# Side-chain changes in a minibinder against a Chitinophagaceae DNA repair protein

The binder covers a largely helical surface of a DNA repair protein from Chitinophagaceae, where nonpolar side chains lie among charged and polar loop residues. All structures here are modeled, so every effect on binding is a prediction rather than a measurement.

Target sequence: MNIRLKPHQKIHIQSSSDIYQILQPIFRRYSKLDRDREHLWMMTLDGSQTVRKLELLGLGTQRTVLIDPMEVYHRALLRRAASIVVIHNHPSGSLKPSRADKTATEKLMEASRFLNIRLLDHLIISEDEYFSFLDQGVFETLAPDNDPGLETRKLIMFNSILAMD

Starting binder, 88 residues: MKAASIFFLITFAVMIIKRSPGDRDIILDSFLDKLFQMDPSLEKDEETIREIVFYAVGKTGKQLKEVYDKLKANPNATVEDILKYVLQ

Predicted starting complex, target first:
Amino acid sequence: MNIRLKPHQKIHIQSSSDIYQILQPIFRRYSKLDRDREHLWMMTLDGSQTVRKLELLGLGTQRTVLIDPMEVYHRALLRRAASIVVIHNHPSGSLKPSRADKTATEKLMEASRFLNIRLLDHLIISEDEYFSFLDQGVFETLAPDNDPGLETRKLIMFNSILAMD
Amino acid sequence: MKAASIFFLITFAVMIIKRSPGDRDIILDSFLDKLFQMDPSLEKDEETIREIVFYAVGKTGKQLKEVYDKLKANPNATVEDILKYVLQ
């Protein structure tokens, strides 16, 4: 599910606009029917914030694609990423983050702290516009209690481990 | 970094490896790079940590929980103590 990037697309990312300039033409090439499906992309970056890979992680058919933090960080480790960006669209064309988007982003932010792989941004895109969690201050509102705490991390770990058993 | 915290992080890597066993060596190398960035003093323990991961991948979630609880109860535990508990 790797998306081939041309050399001029492997740029140093300085803003959310740089990310969207890569994603917009890729998304616009899809047929109208395909654009009405939810797509989840992950961008991996090196220590210089230079784009290394763009991957399609998920594609909805008749259901919303859920962001799975374990799959995201599996691929991030596999690519030796210093940082990642996650990008998706809504079939409706809405740029408004859903509750599920915010919950998944909270889990990605927590895992980034454990694995030392920064989540630089989360973009919701359409053909002509985008919403950046970073630019719109949503990351700051998703911070857990001032003490997200060892207990929260233990609960997440136990649930994950029990699901694998 | 305390041993319980080290093992907590190891459990994340273990969960990822269990999902894709063919990627174990790449995931483990990448995880260790991240771990050593967070705490460079652990570099001397690299081979012991690799052993911990090797045996932990064969453990159930319940067994991993028991190891974590033992480490929480022993605040002076070392990386070698993690390996001892995983081998029990």

Binder helix 1 lies against target M70, H74, F114, L115 and I161, while helix 2 covers target L77, L78, R80 and N116. Each design makes one change to the working design, the best so far, beginning with the starting binder.

## 1. G61->F

In the models, G61->F appears to compromise binding. The glycine, in binder helix 4, only grazes target D165. The phenylalanine instead rests against target M70, E71 and H74, and the binder sits differently, which suggests that the original arrangement cannot accommodate the ring. The working design keeps G61.

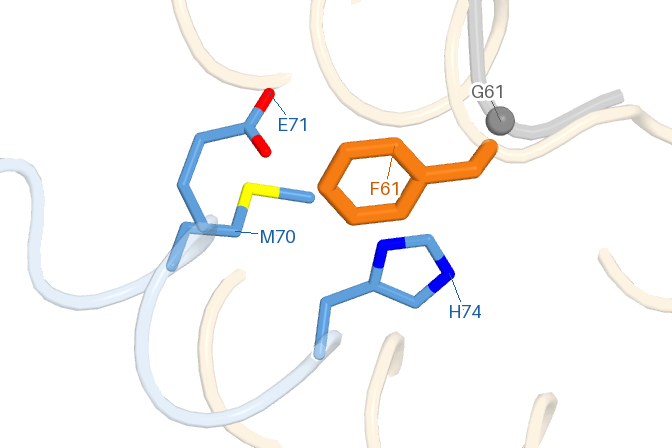
G61->F with the old binder laid onto the new pose, showing the old residue in gray, the new in orange and target M70, E71 and H74 in blue. Dashes in these pictures mark polar contacts in a single prediction; the text follows the consensus of the predictions, so the two can differ.

## 2. I16->M

What I16->M does, basically, is leave predicted binding as it was. The isoleucine in binder helix 1 contacts target M70 and H74, and the longer methionine also reaches Y73 and L77. Binder R19 meanwhile loses its contact with target M70, possibly offsetting the gain. I16 stays.

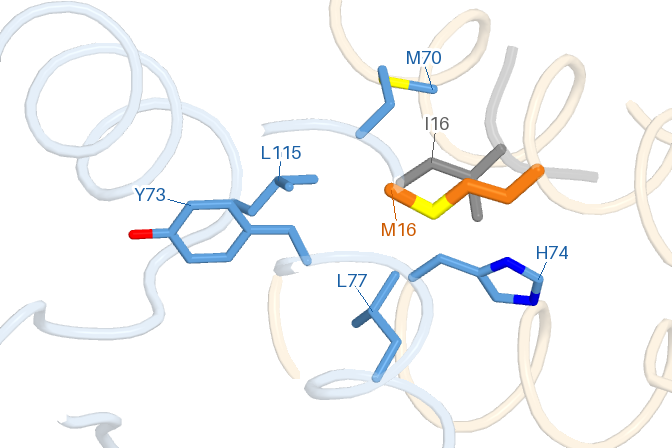
I16->M beside target M70, Y73, H74 and L77.

## 3. M38->N

Computed affinity following M38->N turns out essentially unchanged. The methionine in binder helix 2 lies against target N116, which the shorter asparagine hardly reaches. That contact probably contributes little, and the change is not adopted.

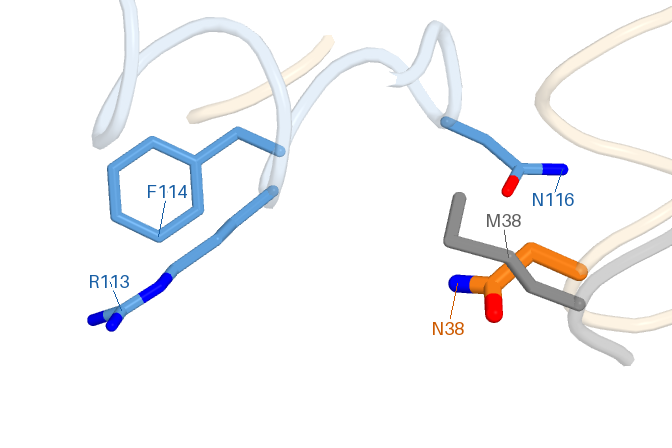
M38->N near target R113, F114 and N116.

## 4. F12->L

The F12->L variant is predicted to be about as good a binder as the working design. In binder helix 1, leucine preserves the ring's contacts with target F114 and L115 and adds M157. Elsewhere, binder K34 gains a hydrogen bond to the backbone of target N116, and binder Y68 gains one to target E151. A sizable aliphatic side chain seems an adequate substitute, but F12 stays.

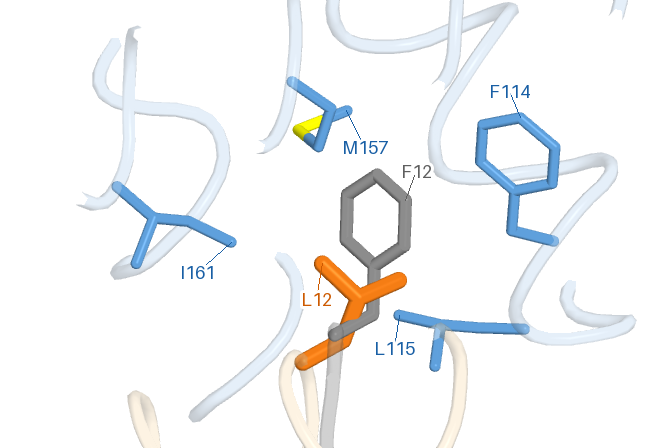
F12->L with target F114, L115, M157 and I161.

## 5. F8->L

With F8->L applied, binding is expected to be maintained. The phenylalanine in binder helix 1 meets target F114, K154 and M157, whereas leucine meets K154 and F158. Binder S5 gains a hydrogen bond to target E151 and binder Y68 reaches target L155, while binder K65 leaves target F158. These shifts apparently balance, and the change is not carried forward.

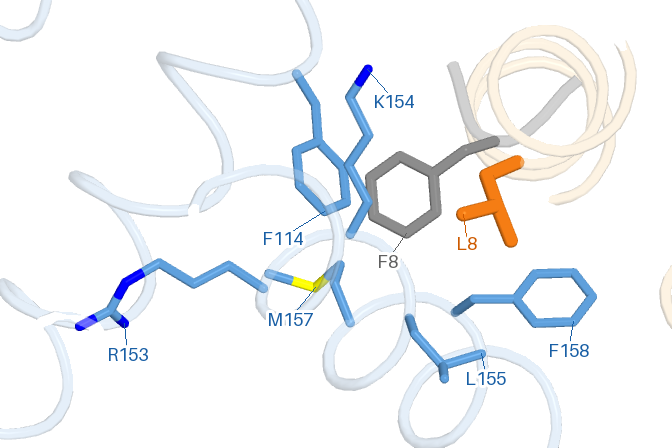
F8->L among target F114, K154, M157 and F158.

## 6. R19->A

According to the modeling, R19->A appears to compromise binding severely. The arginine in binder helix 1 forms salt bridges with target D68 and E71 and lies along M70. Alanine makes no stable contact with the target, probably because it is too short to reach this acidic patch. R19 is retained.

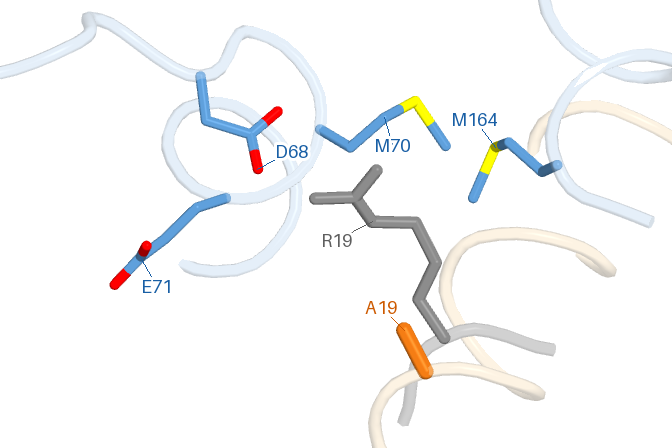
R19->A with target D68, M70, E71 and M164.

## 7. I27->H

The effect of I27->H is to reduce predicted binding sharply. The isoleucine in binder helix 2 sits against target H74. The variant cannot be placed reliably on the target, so its contacts are unknown, but a polar ring may fit poorly in the space of a branched hydrocarbon. I27 stays.

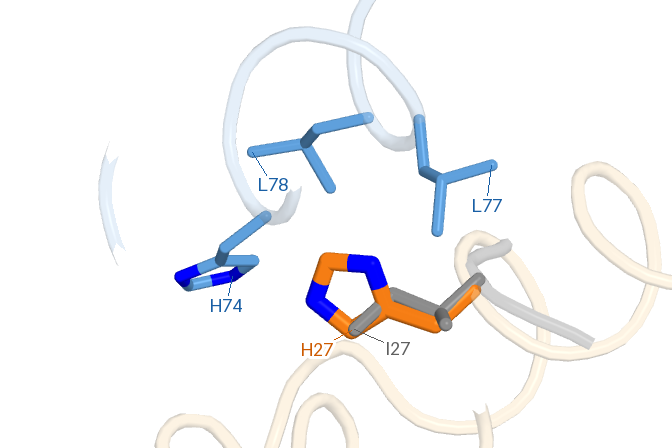
I27->H laid onto the earlier design's pose, near target H74, L77 and L78.

## 8. F8->Q

Modeled affinity following F8->Q turns out higher. In binder helix 1, the ring's contacts with target F114, K154 and M157 give way to a glutamine contact with F158, which binder K65 no longer touches. The contacts alone do not explain the gain. Since leucine is neutral here, a polar side chain may suit the site better than a hydrophobic one. Q8 enters the working design.

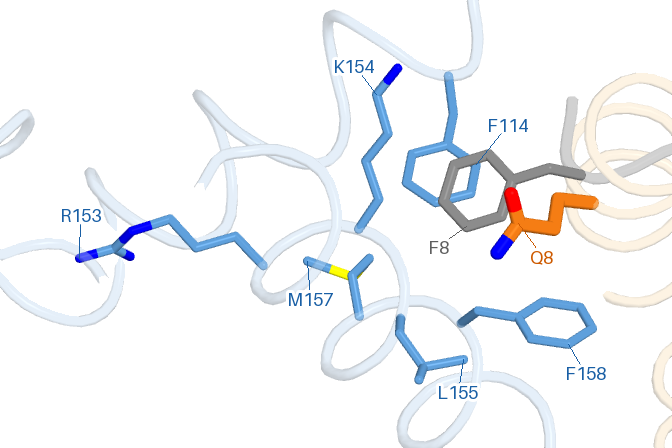
F8->Q among target F114, K154, M157 and F158.

## 9. T60->Y

The T60->Y variant is computed to bind about as well as the working design. Threonine and tyrosine alike only brush target D165 from a binder loop, so the larger side chain seems to add no useful interface. T60 remains.

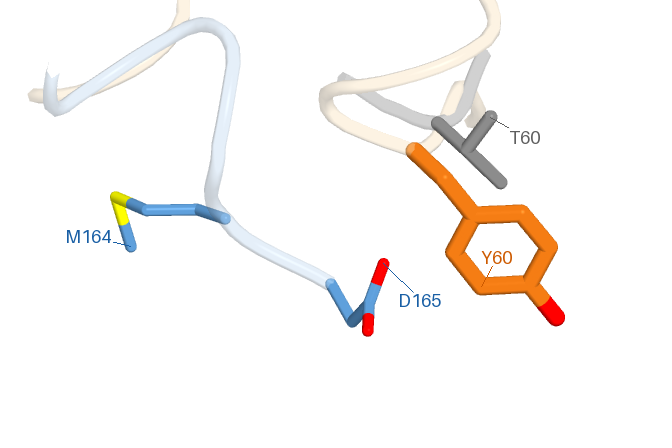
T60->Y near target M164 and D165.

## 10. F12->K

With F12->K applied, predicted binding is greatly reduced. In the working design, binder F12 now nestles among target M70, A111, F114, L115 and I161. The lysine variant yields no dependable placement, plausibly because burying a charge in this nonpolar pocket is costly. F12 is kept.

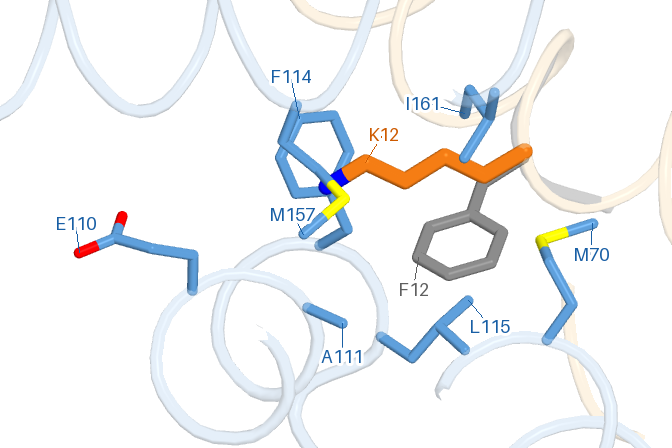
F12->K laid onto the earlier design's pose, among target M70, A111, F114, L115 and I161.

## 11. L9->S

In the models, L9->S appears to boost binding. The leucine in binder helix 1 rests on target F114, and serine keeps that contact while adding a hydrogen bond to the same residue's backbone. Binder Q8 now also touches target F114, and binder F12 and I16 reach target Y73. The small hydroxyl side chain may both anchor the helix and let it settle closer. S9 joins Q8 in the working design.

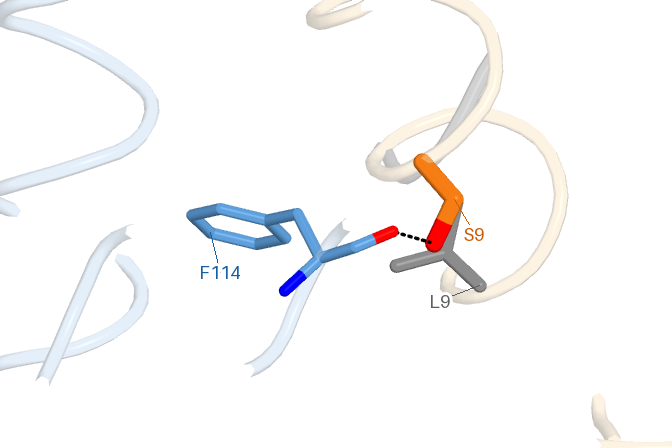
L9->S beside target F114.

## 12. F12->G

What F12->G does is reduce computed binding. Binder F12 fills the pocket lined by target M70, Y73, A111, F114, L115 and I161, while glycine only skims M70 and L115. Binder T11 loses its contact with target L162, and binder M15 and K18 lose theirs with target D165. New hydrogen bonds from binder S20 and K34 to target H74 and N116 apparently cannot make up for the emptied pocket. F12 stays.

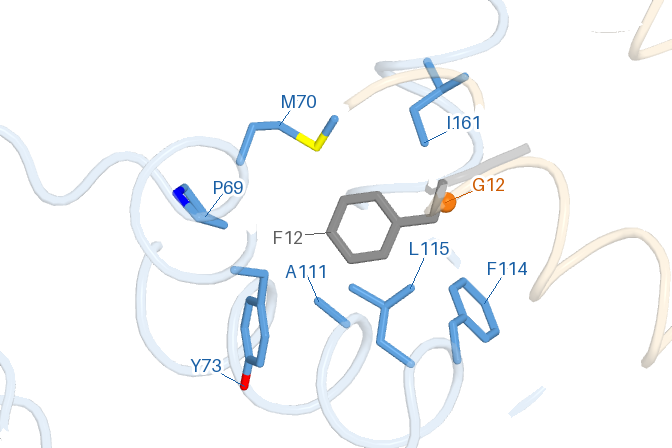
F12->G with target M70, Y73, A111, F114, L115 and I161.

## 13. R19->H

Predicted affinity following R19->H turns out about the same. Binder R19 at this stage pairs with target D68 and touches M70. Histidine instead hydrogen-bonds to the backbone of target M164, and binder S20 gains a hydrogen bond to target H74. Given the alanine result, the position seems to need a polar group that reaches the target, though not necessarily a salt bridge. R19 remains.

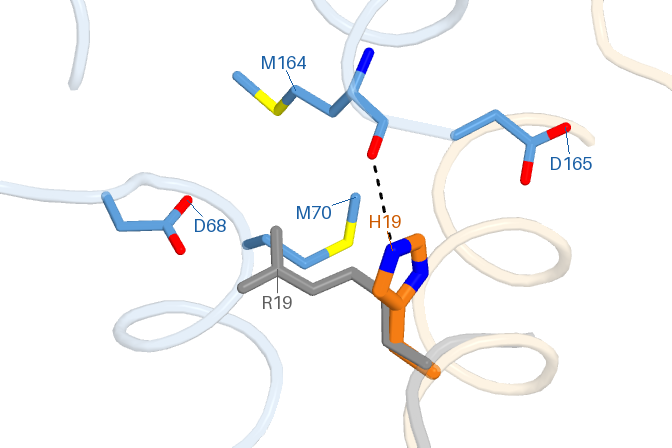
R19->H with target D68, M70, M164 and D165.

## 14. Q8->L

The Q8->L variant is predicted to be a worse binder than the working design. Both side chains contact target F114 and F158 from binder helix 1, but with leucine, binder T11 loses its contact with target L162. The result agrees with the earlier changes at this position, and glutamine may help seat the helix. Q8 is retained.

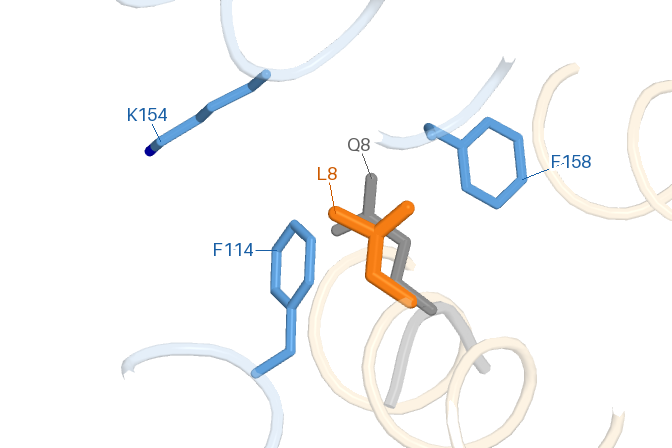
Q8->L beside target F114, K154 and F158.

## 15. K59->I

With K59->I applied, modeled binding is maintained. This binder loop residue makes only glancing contact with target D165 in either form, which probably explains why losing the charge matters little. K59 stays.

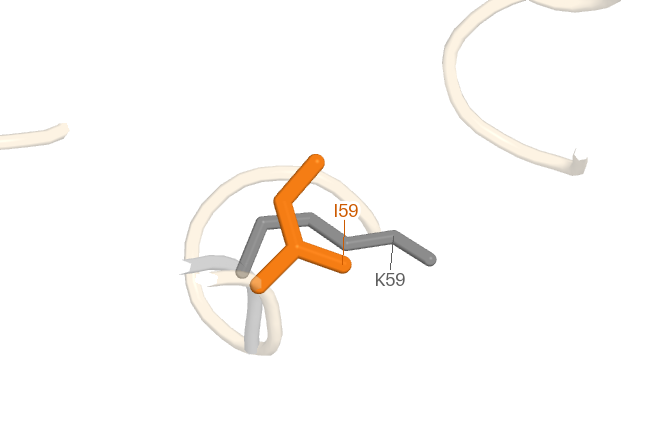
K59->I, with no target residue close enough to be drawn.

## 16. K65->R

By prediction, K65->R appears to be neutral for binding. Both residues lean on target L162 from binder helix 4, and arginine adds a hydrogen bond to target N159. That bond may do little more than replace bonds to water. The change is not adopted.

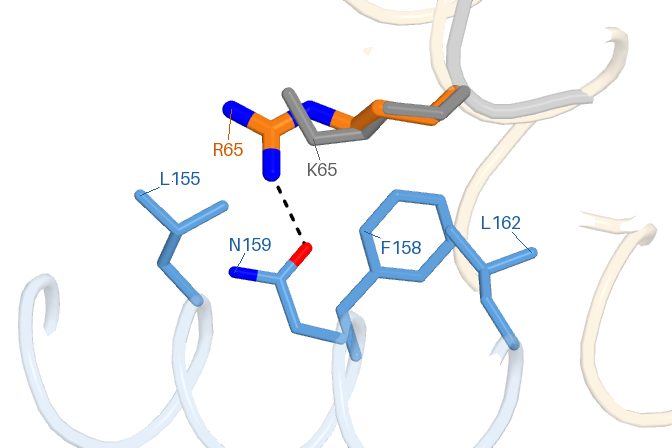
K65->R near target L155, F158, N159 and L162.

## 17. K34->E

What K34->E does is weaken predicted binding drastically. The lysine in binder helix 2 lies along target L115 and I117 and donates a hydrogen bond to the backbone of target A81. The variant has no trustworthy modeled position. Glutamate cannot donate that bond, and its negative charge is probably unwelcome beside a carbonyl oxygen. K34 is kept.

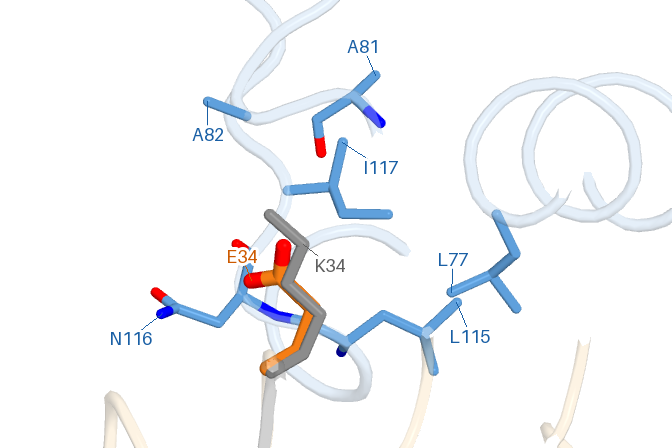
K34->E laid onto the earlier design's pose, near target A81, L115, N116 and I117.

## 18. G61->A

Computed affinity following G61->A turns out essentially unchanged. In binder helix 4, the G61 backbone now hydrogen-bonds to target D165, and alanine keeps this bond while touching target L162 and D165. Binder M15 gains a contact with target M70, but binder K18 loses its salt bridge to target D165. A methyl group seems to fit where a phenyl ring does not. G61 stays.

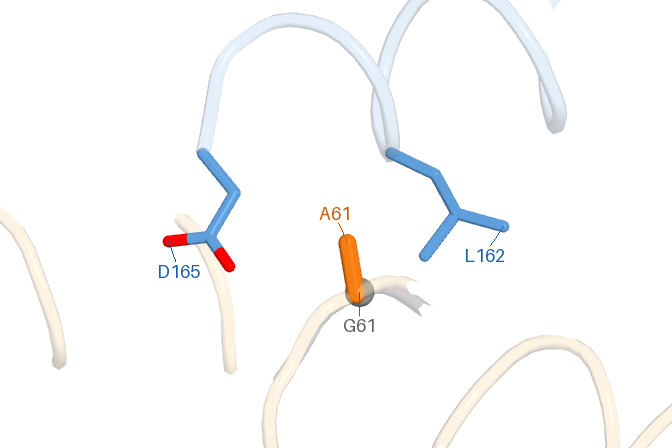
G61->A beside target L162 and D165.

## The best design and what the target favors

The best design carries F8->Q and L9->S. It is predicted to bind far better than the starting binder, and its interface is modeled with confidence.

Final sequence: MKAASIFQSITFAVMIIKRSPGDRDIILDSFLDKLFQMDPSLEKDEETIREIVFYAVGKTGKQLKEVYDKLKANPNATVEDILKYVLQ

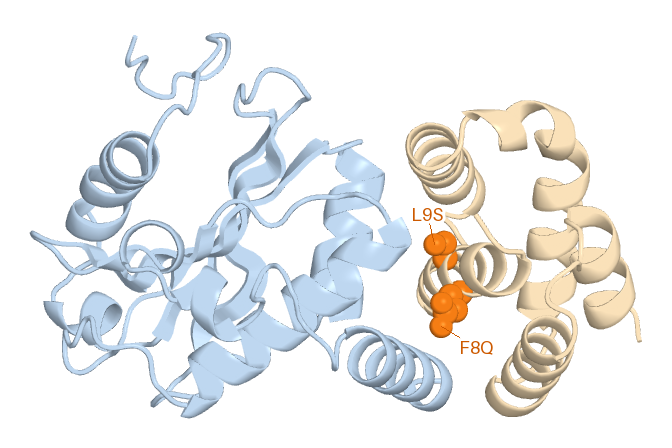
The final complex, with the target in pale blue, the binder in pale orange and the changed side chains, Q8 and S9, as orange spheres.

On binder helix 1, the predictions favor a large hydrophobic residue at position 12, phenylalanine or leucine, against target F114 and L115. Beside it they prefer polar residues: glutamine at position 8, and serine at position 9 to bond with the target backbone. Position 19 calls for a polar side chain with reach, such as arginine or histidine.

On helix 2, they favor keeping the nonpolar I27 against target H74 and the hydrogen-bond donor K34 at the backbone of target A81, although each is compared with only one alternative. In helix 4, position 61 is best kept small. The changes tried at binder positions 16, 38, 59, 60 and 65 have little predicted effect, even where they add contacts.

The predictions argue against lysine or glycine at binder position 12, alanine at 19, histidine at 27, glutamate at 34 and a bulky ring at 61. They also disfavor large hydrophobic residues at 8 and 9, despite the aromatic target surface those positions face.